Client: The target is a bacterial HTH arsR-type domain-containing protein: MVEHTELDLVFHALGDATRRRMLSELAGGEKTVTRLAEPYAISLAAASKHIKALESAGLIEREVRGRTHICRLSPRPLAEAYRWLSFYEGFWNERLDALERALHEDDRARRKSTEEGEQT

The starting design is a 66-residue minibinder: SPSLKERFRILKFWLAQIWLKVEAREYGPEAVKEDLEKLLEQLDEFPENEDAKEIKRNVEEVLREA

This is the structural model for those sequences.
């Protein structure tokens, strides 16, 4: 499985809507940095920062062909992130189910666990 | 803003549609048509979520190429 540090980089990269859209574009095939930046009305410098974040997370690979930088999706880290999210979702659903059962058993819906750690 | 559970499901849908686009390109959109249609059904659970709407448009675009 992906180590904690690698997973942190993946989720950080996926937290930005522009970066998620760039990955969706690359799923359709490789693109130049210029082509990836074009739809978002952002500077090339801003696009380069997004692309570096994706590259640092291992979600894309960069190839230089002459003066052109070609970006390509790296599918293995995506598949690993998907598996991790699927596991975590199951774990989270169980916590919500346990809370629901506790509220019904207690017959006091207003009593909630303490804020720190209880609803996260 | 959406619940934590909804946010995780939406991110999972983002990854699913990205992965299915990769497979559509590699094997043809017909190979993933059923999976794309199932994803569309799940996205309809969140009709007001802006990310879900965008993912839905992306999936529909791939289906049109089929």
């Amino acid at each position: 499985m992906v180590e904690h540090t690698e997973l942190d980089l993946v989720f950080h990269a996926l937290g930005d809507a522009t970066r998620r859209r760039m990955l969706s574009e690359l799923a359709g095939g490789e693109k130049t940095v210029t082509r990836l930046a074009e739809p978002y009305a952002i500077s090339l410098a801003a696009a380069s920062k997004h692309i570096k974040a994706l590259e640092s997370a291992g979600l894309i690979e960069r190839e230089v062909r002459g003066r052109t930088h070609i970006c390509r999706l790296s599918p293995r880290p995506l598949a690993e992130a998907y598996r991790w999210l699927s596991f975590y979702e199951g774990f989270w659903n169980e916590r919500l189910d346990a809370l629901e059962r506790a509220l019904h058993e207690d017959d006091r819906a207003r009593r909630k666990s303490t804020e720190e750690g209880e609803q996260t | 803003s959406p619940s934590l559970k909804e946010r995780f499901r939406i991110l999972k849908f983002w990854l699913a549609q990205i992965w299915l686009k990769v497979e559509a390109r590699e094997y043809g959109p017909e190979a993933v048509k059923e999976d794309l249609e199932k994803l569309l059904e799940q996205l309809d659970e969140f009709p007001e979520n802006e990310d879900a709407k965008e993912i839905k448009r992306n999936v529909e675009e791939v289906l049109r190429e089929a």

Consultant: All structures and outcomes here come from computing and comparing predicted interfaces, not from measurement.

Client: Should I expect aspartate in place of the binder's Arg9 to leave binding intact, or change it?

Consultant: Change it, much for the worse, in the prediction. Arg9, on the first helix, forms a salt bridge with target Glu89. Aspartate would probably repel that glutamate, though the variant cannot be placed reliably on the target. Arg9 stays.

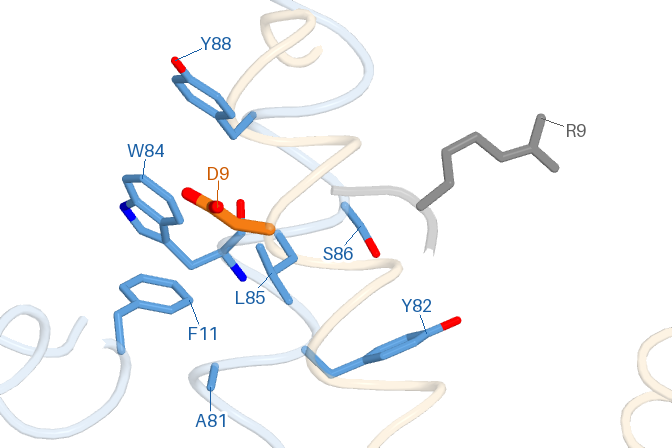
Aspartate (new, orange) in place of Arg9 (old, gray), overlaid on the earlier pose, with target residues including Leu85 and Tyr88 in blue. In every panel, a dashed line is a polar contact in that particular model; the description keeps to bonds found in a majority of the models.

Client: What's the verdict on serine in place of Leu4 and glutamine in place of Lys21?

Consultant: Unfavorable: weaker predicted binding, so neither is kept. Leu4 has no steady contact, while Lys21 hydrogen-bonds to the target's Ser24 backbone and rests against its Ala27. The variant's pose is uncertain, and the two effects cannot be separated.

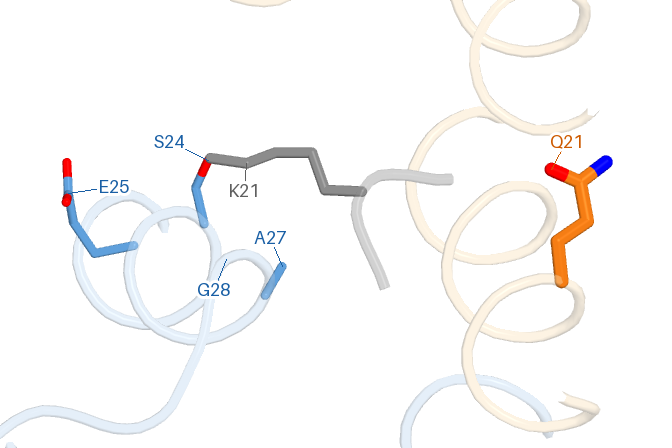
Glutamine in place of Lys21, overlaid on the earlier pose, near target Ser24 and Ala27.

Client: How would tyrosine in place of Trp14 change engagement with the target?

Consultant: It strengthens predicted engagement, giving the best design so far. Both rings lie against target Arg20, and binder Leu15 loses contact with target Leu85, so the contacts don't explain the gain.

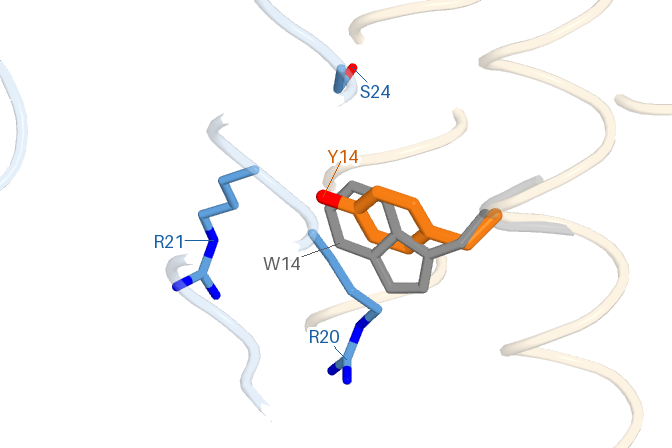
Tyrosine in place of Trp14, near target Arg20, Arg21 and Ser24.

Client: Is binding gained or reduced with valine in place of Ile18 and leucine in place of Trp19?

Consultant: Gained, by a large predicted margin, and both carry forward. Position 18 shifts from target Leu23 and Ser24 to Leu78, while position 19 keeps target Ala79 and adds Leu78 and Tyr82. Binder Leu15 trades target Leu14 for Leu78, and binder Tyr14 gains a hydrogen bond to the target's Arg20 backbone. Together, the smaller side chains may let the helix settle against this hydrophobic patch.

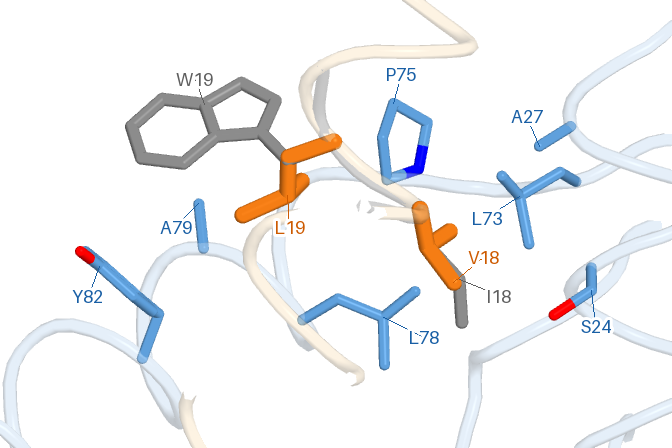
Valine and leucine in place of Ile18 and Trp19, near target Leu78, Ala79 and Tyr82.

Client: Should I expect methionine in place of Arg9 and glycine in place of Glu34 to change binding?

Consultant: Yes, it is predicted to be far worse, and both are dropped. Arg9 only grazes target Glu89 at this stage, and Glu34, on the binder's second helix, has no steady contact. No dependable pose emerges. Methionine removes a positive charge and glycine can loosen a helix, so either could matter.

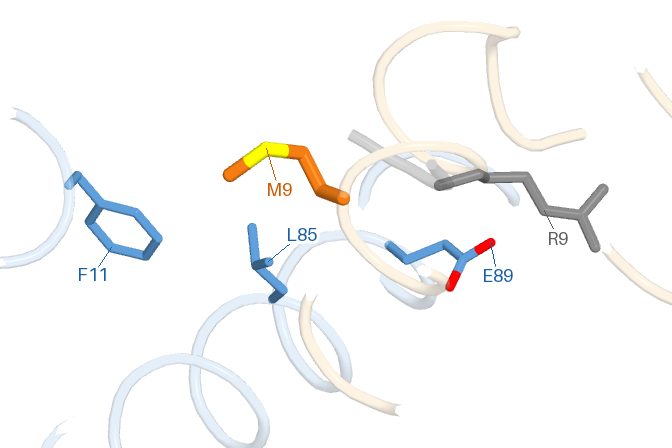
Methionine in place of Arg9, overlaid on the earlier pose, near target Leu85 and Glu89.

Client: What's the verdict on phenylalanine in place of Leu15 and lysine in place of Glu54?

Consultant: Unfavorable: much weaker predicted binding, so neither stays. Phenylalanine adds contacts with target Phe11, Leu14 and Leu85. On the third helix, however, lysine turns a salt bridge with target Arg21 into a meeting of like charges, and binder Asp51 loses its bridge to target Arg20. Repulsion, crowding by the ring, or both could be responsible.

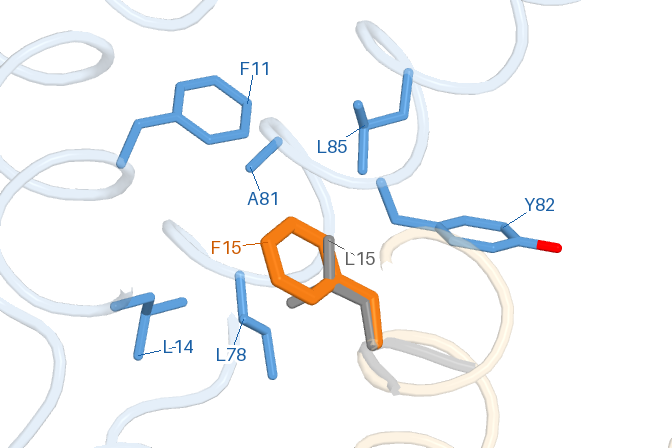
Phenylalanine in place of Leu15, near target Phe11, Leu14, Leu78 and Tyr82.

Client: How would isoleucine in place of Leu11 change engagement?

Consultant: It sharply weakens modelled engagement, so Leu11 stays. Leucine nestles against target Phe11, Leu14 and Leu85, whereas isoleucine misses Leu14. Branching nearer the backbone probably suits this patch less well, despite similar hydrophobicity.

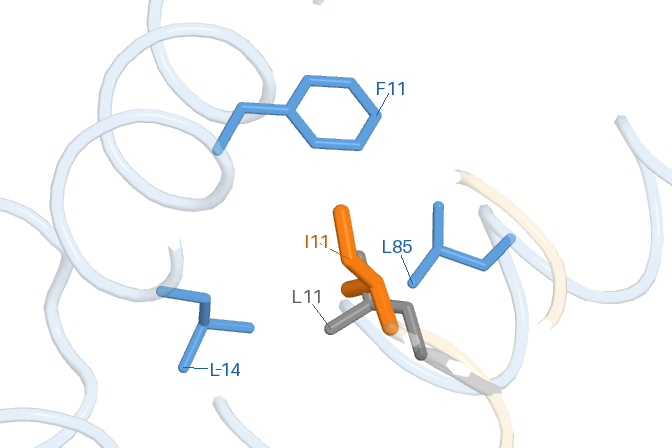
Isoleucine in place of Leu11, near target Phe11, Leu14 and Leu85.

Client: Is binding gained or reduced with tryptophan in place of Tyr14 and threonine in place of Gln17?

Consultant: Greatly reduced, in the prediction, and the pair is discarded. Tyr14 hydrogen-bonds to the target's Arg20 backbone, and Gln17 to its Ser24. Tryptophan lacks the hydroxyl and threonine has less reach, so both bonds may suffer, but there is no trustworthy pose to check.

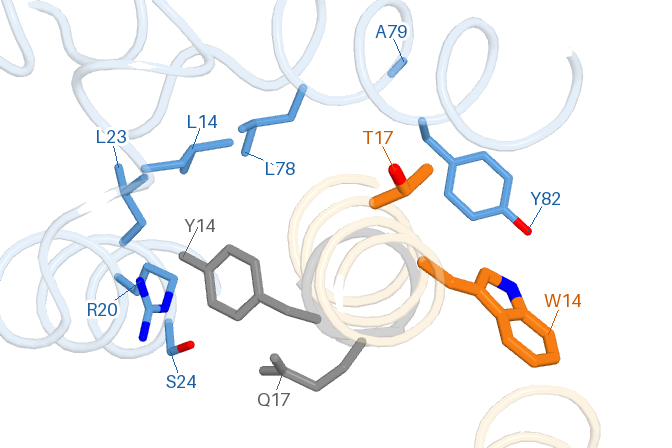
Tryptophan and threonine in place of Tyr14 and Gln17, overlaid on the earlier pose, near target Arg20 and Ser24.

Client: Should I expect glutamine in place of Tyr27 and aspartate in place of Asn58 to change binding?

Consultant: Yes, for the better, as computed, and both join the best design so far. Position 27 has no steady contact either way. Asn58 only brushes target Ser24, whereas aspartate forms a salt bridge with target Arg21. That pairing plausibly helps, though this step doesn't isolate it.

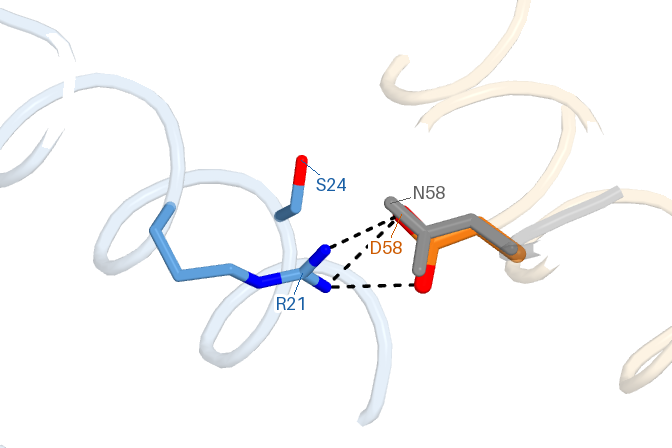
Aspartate in place of Asn58, near target Arg21 and Ser24.

Client: What's the verdict on isoleucine in place of Tyr14?

Consultant: Unfavorable: far weaker predicted binding, so Tyr14 stays. Isoleucine still touches target Arg20, but its side chain cannot hydrogen-bond to that backbone, and binder Asp58 loses its bridge to target Arg21. The site seems to prefer an aromatic side chain that can donate a hydrogen bond.

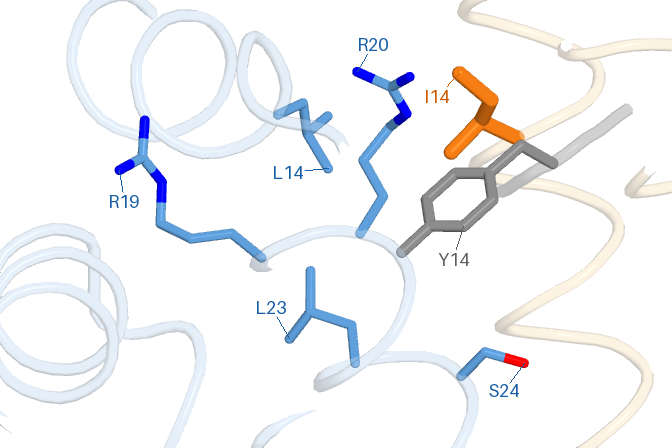
Isoleucine in place of Tyr14, near target Arg20, Leu23 and Ser24.

Client: How would serine in place of Lys21 change engagement?

Consultant: It leaves predicted engagement about the same and isn't adopted. Serine loses the hydrogen bond to the target's Ser24 backbone and hardly reaches its Ala27. Removing a positive charge near target Arg21 may compensate.

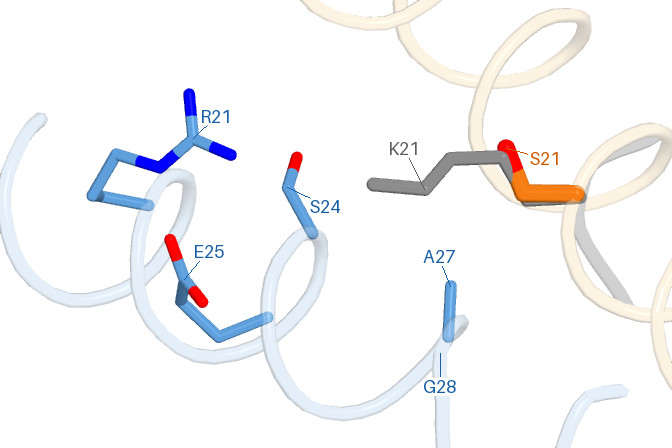
Serine in place of Lys21, near target Arg21, Ser24 and Ala27.

Client: Is binding gained or reduced with glycine in place of Glu34 alone?

Consultant: Neither; predicted binding is essentially unchanged, and Glu34 stays. Neither residue holds a contact with the target. This points to methionine at binder position 9 as the likelier problem in the earlier pair, although the design has changed since.

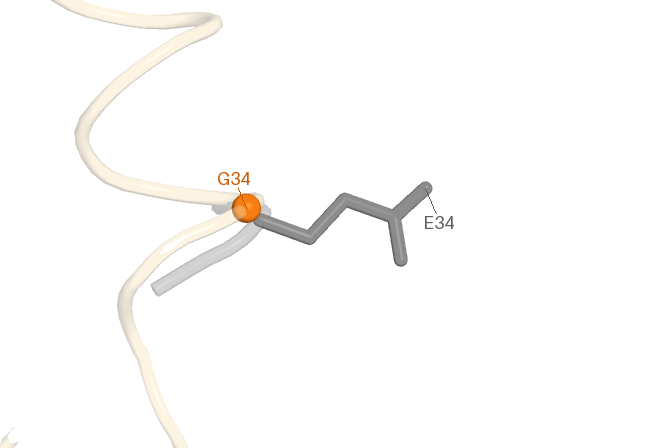
Glycine in place of Glu34, with no target residue close enough to draw.

Client: Should I expect valine in place of Leu11 and isoleucine in place of Ala16 to change binding?

Consultant: Yes, for the worse, as modelled, so neither is kept. Isoleucine makes fuller contact with target Tyr82 than alanine does, but the shorter valine loses target Phe11, keeping only Leu85. Binder Arg9 also loses its bridge to target Glu89. These losses may outweigh the added packing.

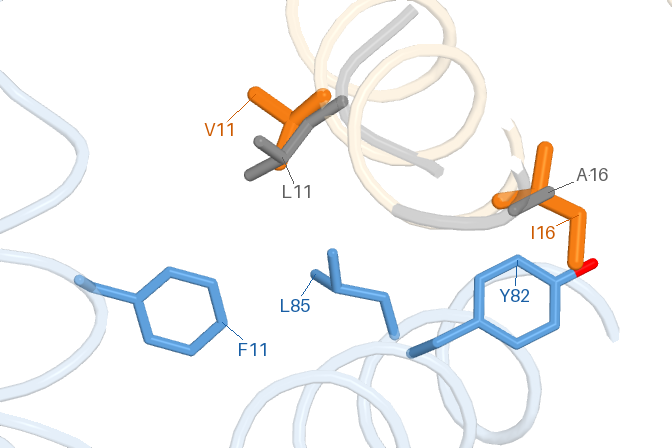
Valine and isoleucine in place of Leu11 and Ala16, near target Phe11, Tyr82 and Leu85.

Client: What's the verdict on asparagine in place of Phe8 and glutamate in place of Tyr14?

Consultant: Unfavorable: weaker computed binding, and both are dropped. Phe8 sits against target Leu85, which asparagine only skims. Glutamate exchanges tyrosine's hydrogen bond to the target's Arg20 backbone for a salt bridge with that arginine, apparently too little to offset losing both rings.

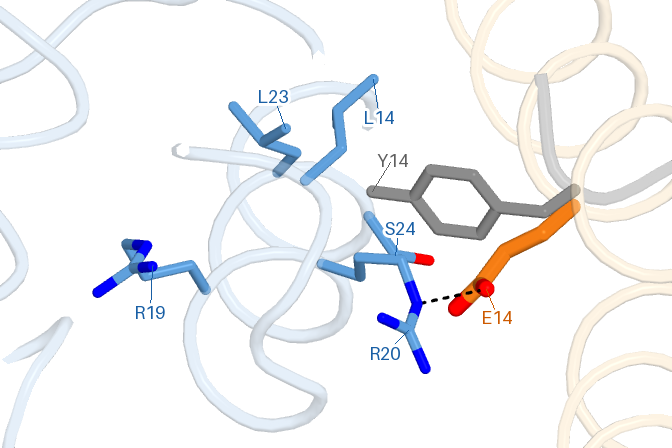
Glutamate in place of Tyr14, near target Arg19 and Arg20.

Client: How would glutamate in place of Lys5 and phenylalanine in place of Asp58 change engagement?

Consultant: They greatly weaken predicted engagement, so neither carries forward. Position 5 loses its faint contact with target Asn93 and Leu96. Phenylalanine leans on target Ser24 instead of bridging to Arg21, and binder Arg9 loses its bridge to target Glu89. Lost charge pairing is a plausible cause, with each replacement's share unknown.

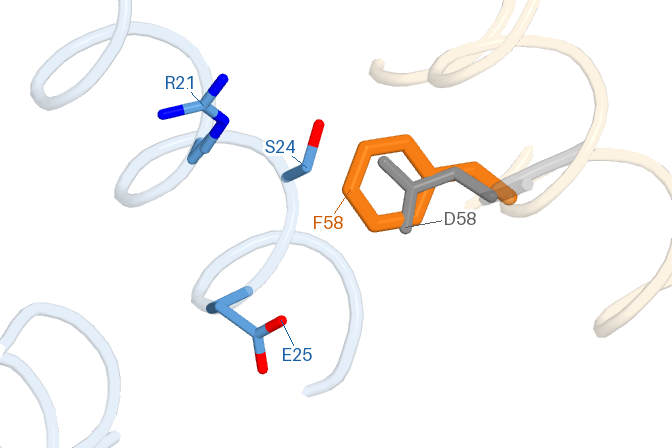
Phenylalanine in place of Asp58, near target Arg21, Ser24 and Glu25.

Client: Is binding gained or reduced with tryptophan in place of Tyr14 alone?

Consultant: Neither; the prediction is about the same, and Tyr14 stays. Tryptophan gives up the backbone hydrogen bond but spreads across target Leu14, Arg20, Leu23 and Leu78 and hydrogen-bonds to Ser24. Tyrosine's earlier advantage therefore seems to depend on its surroundings, and suspicion in the tryptophan and threonine step shifts toward the loss of binder Gln17.

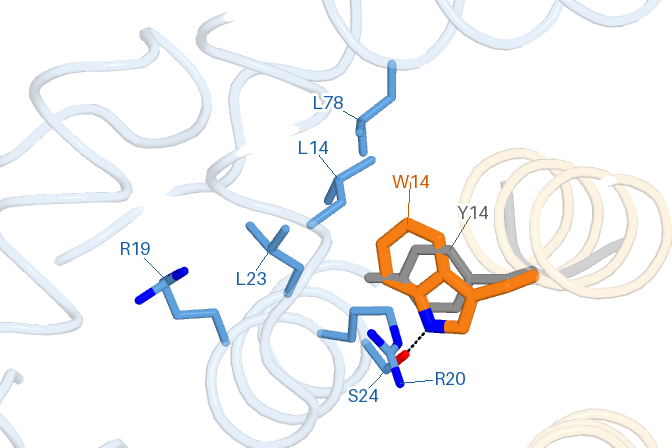
Tryptophan in place of Tyr14, near target Leu14, Arg20, Leu23, Ser24 and Leu78.

Client: Should I expect proline in place of Leu11 to leave binding intact, or change it?

Consultant: Change it, for the worse, in the prediction, so Leu11 remains. Proline loses target Phe11 and scarcely meets Leu85, while binder Lys12 loses target Ser86. Lacking a backbone hydrogen-bond donor, proline may also distort the helix.

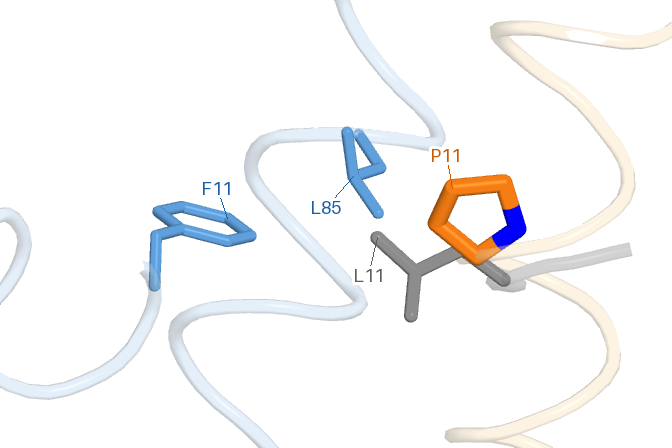
Proline in place of Leu11, near target Phe11 and Leu85.

Client: Which design is best overall?

Consultant: The one carrying Tyr14, Val18, Leu19, Gln27 and Asp58, which has a confidently modelled interface and far better predicted binding than the start: SPSLKERFRILKFYLAQVLLKVEAREQGPEAVKEDLEKLLEQLDEFPENEDAKEIKRDVEEVLREA

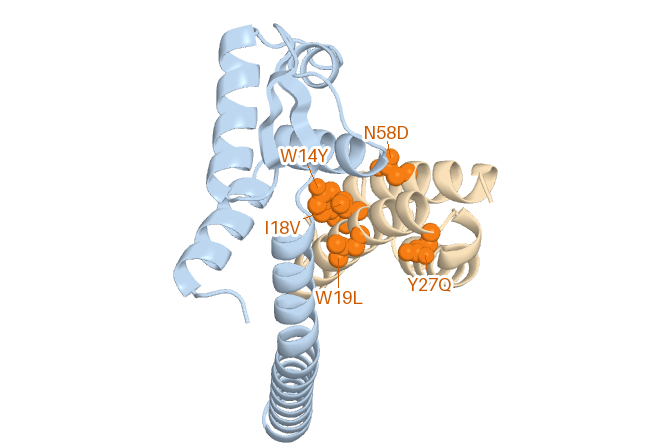
The whole final complex, target pale blue and binder pale orange, with side chains that differ from the start as orange spheres.

Client: What does this target want from a binder?

Consultant: The predictions favor a hydrophobic helix face, with binder Phe8, Leu11, Leu15, Val18 and Leu19 covering target Phe11, Leu78, Tyr82 and Leu85. Fit appears to matter more than bulk: leucine beats isoleucine at position 11, and the smaller pair wins at 18 and 19. Binder position 14 favors tyrosine or tryptophan against target Arg20, with binder Gln17 nearby to hydrogen-bond to target Ser24.

Around that face they favor complementary charges: binder Arg9 and Lys12 toward target Glu89, and binder Asp51, Glu54 and Asp58 toward target Arg20 and Arg21. Binder positions 21 and 34 tolerate serine and glycine, respectively. The predictions argue against reversing or removing the paired charges, putting isoleucine at 14, and putting proline or a side chain branched near the backbone at 11.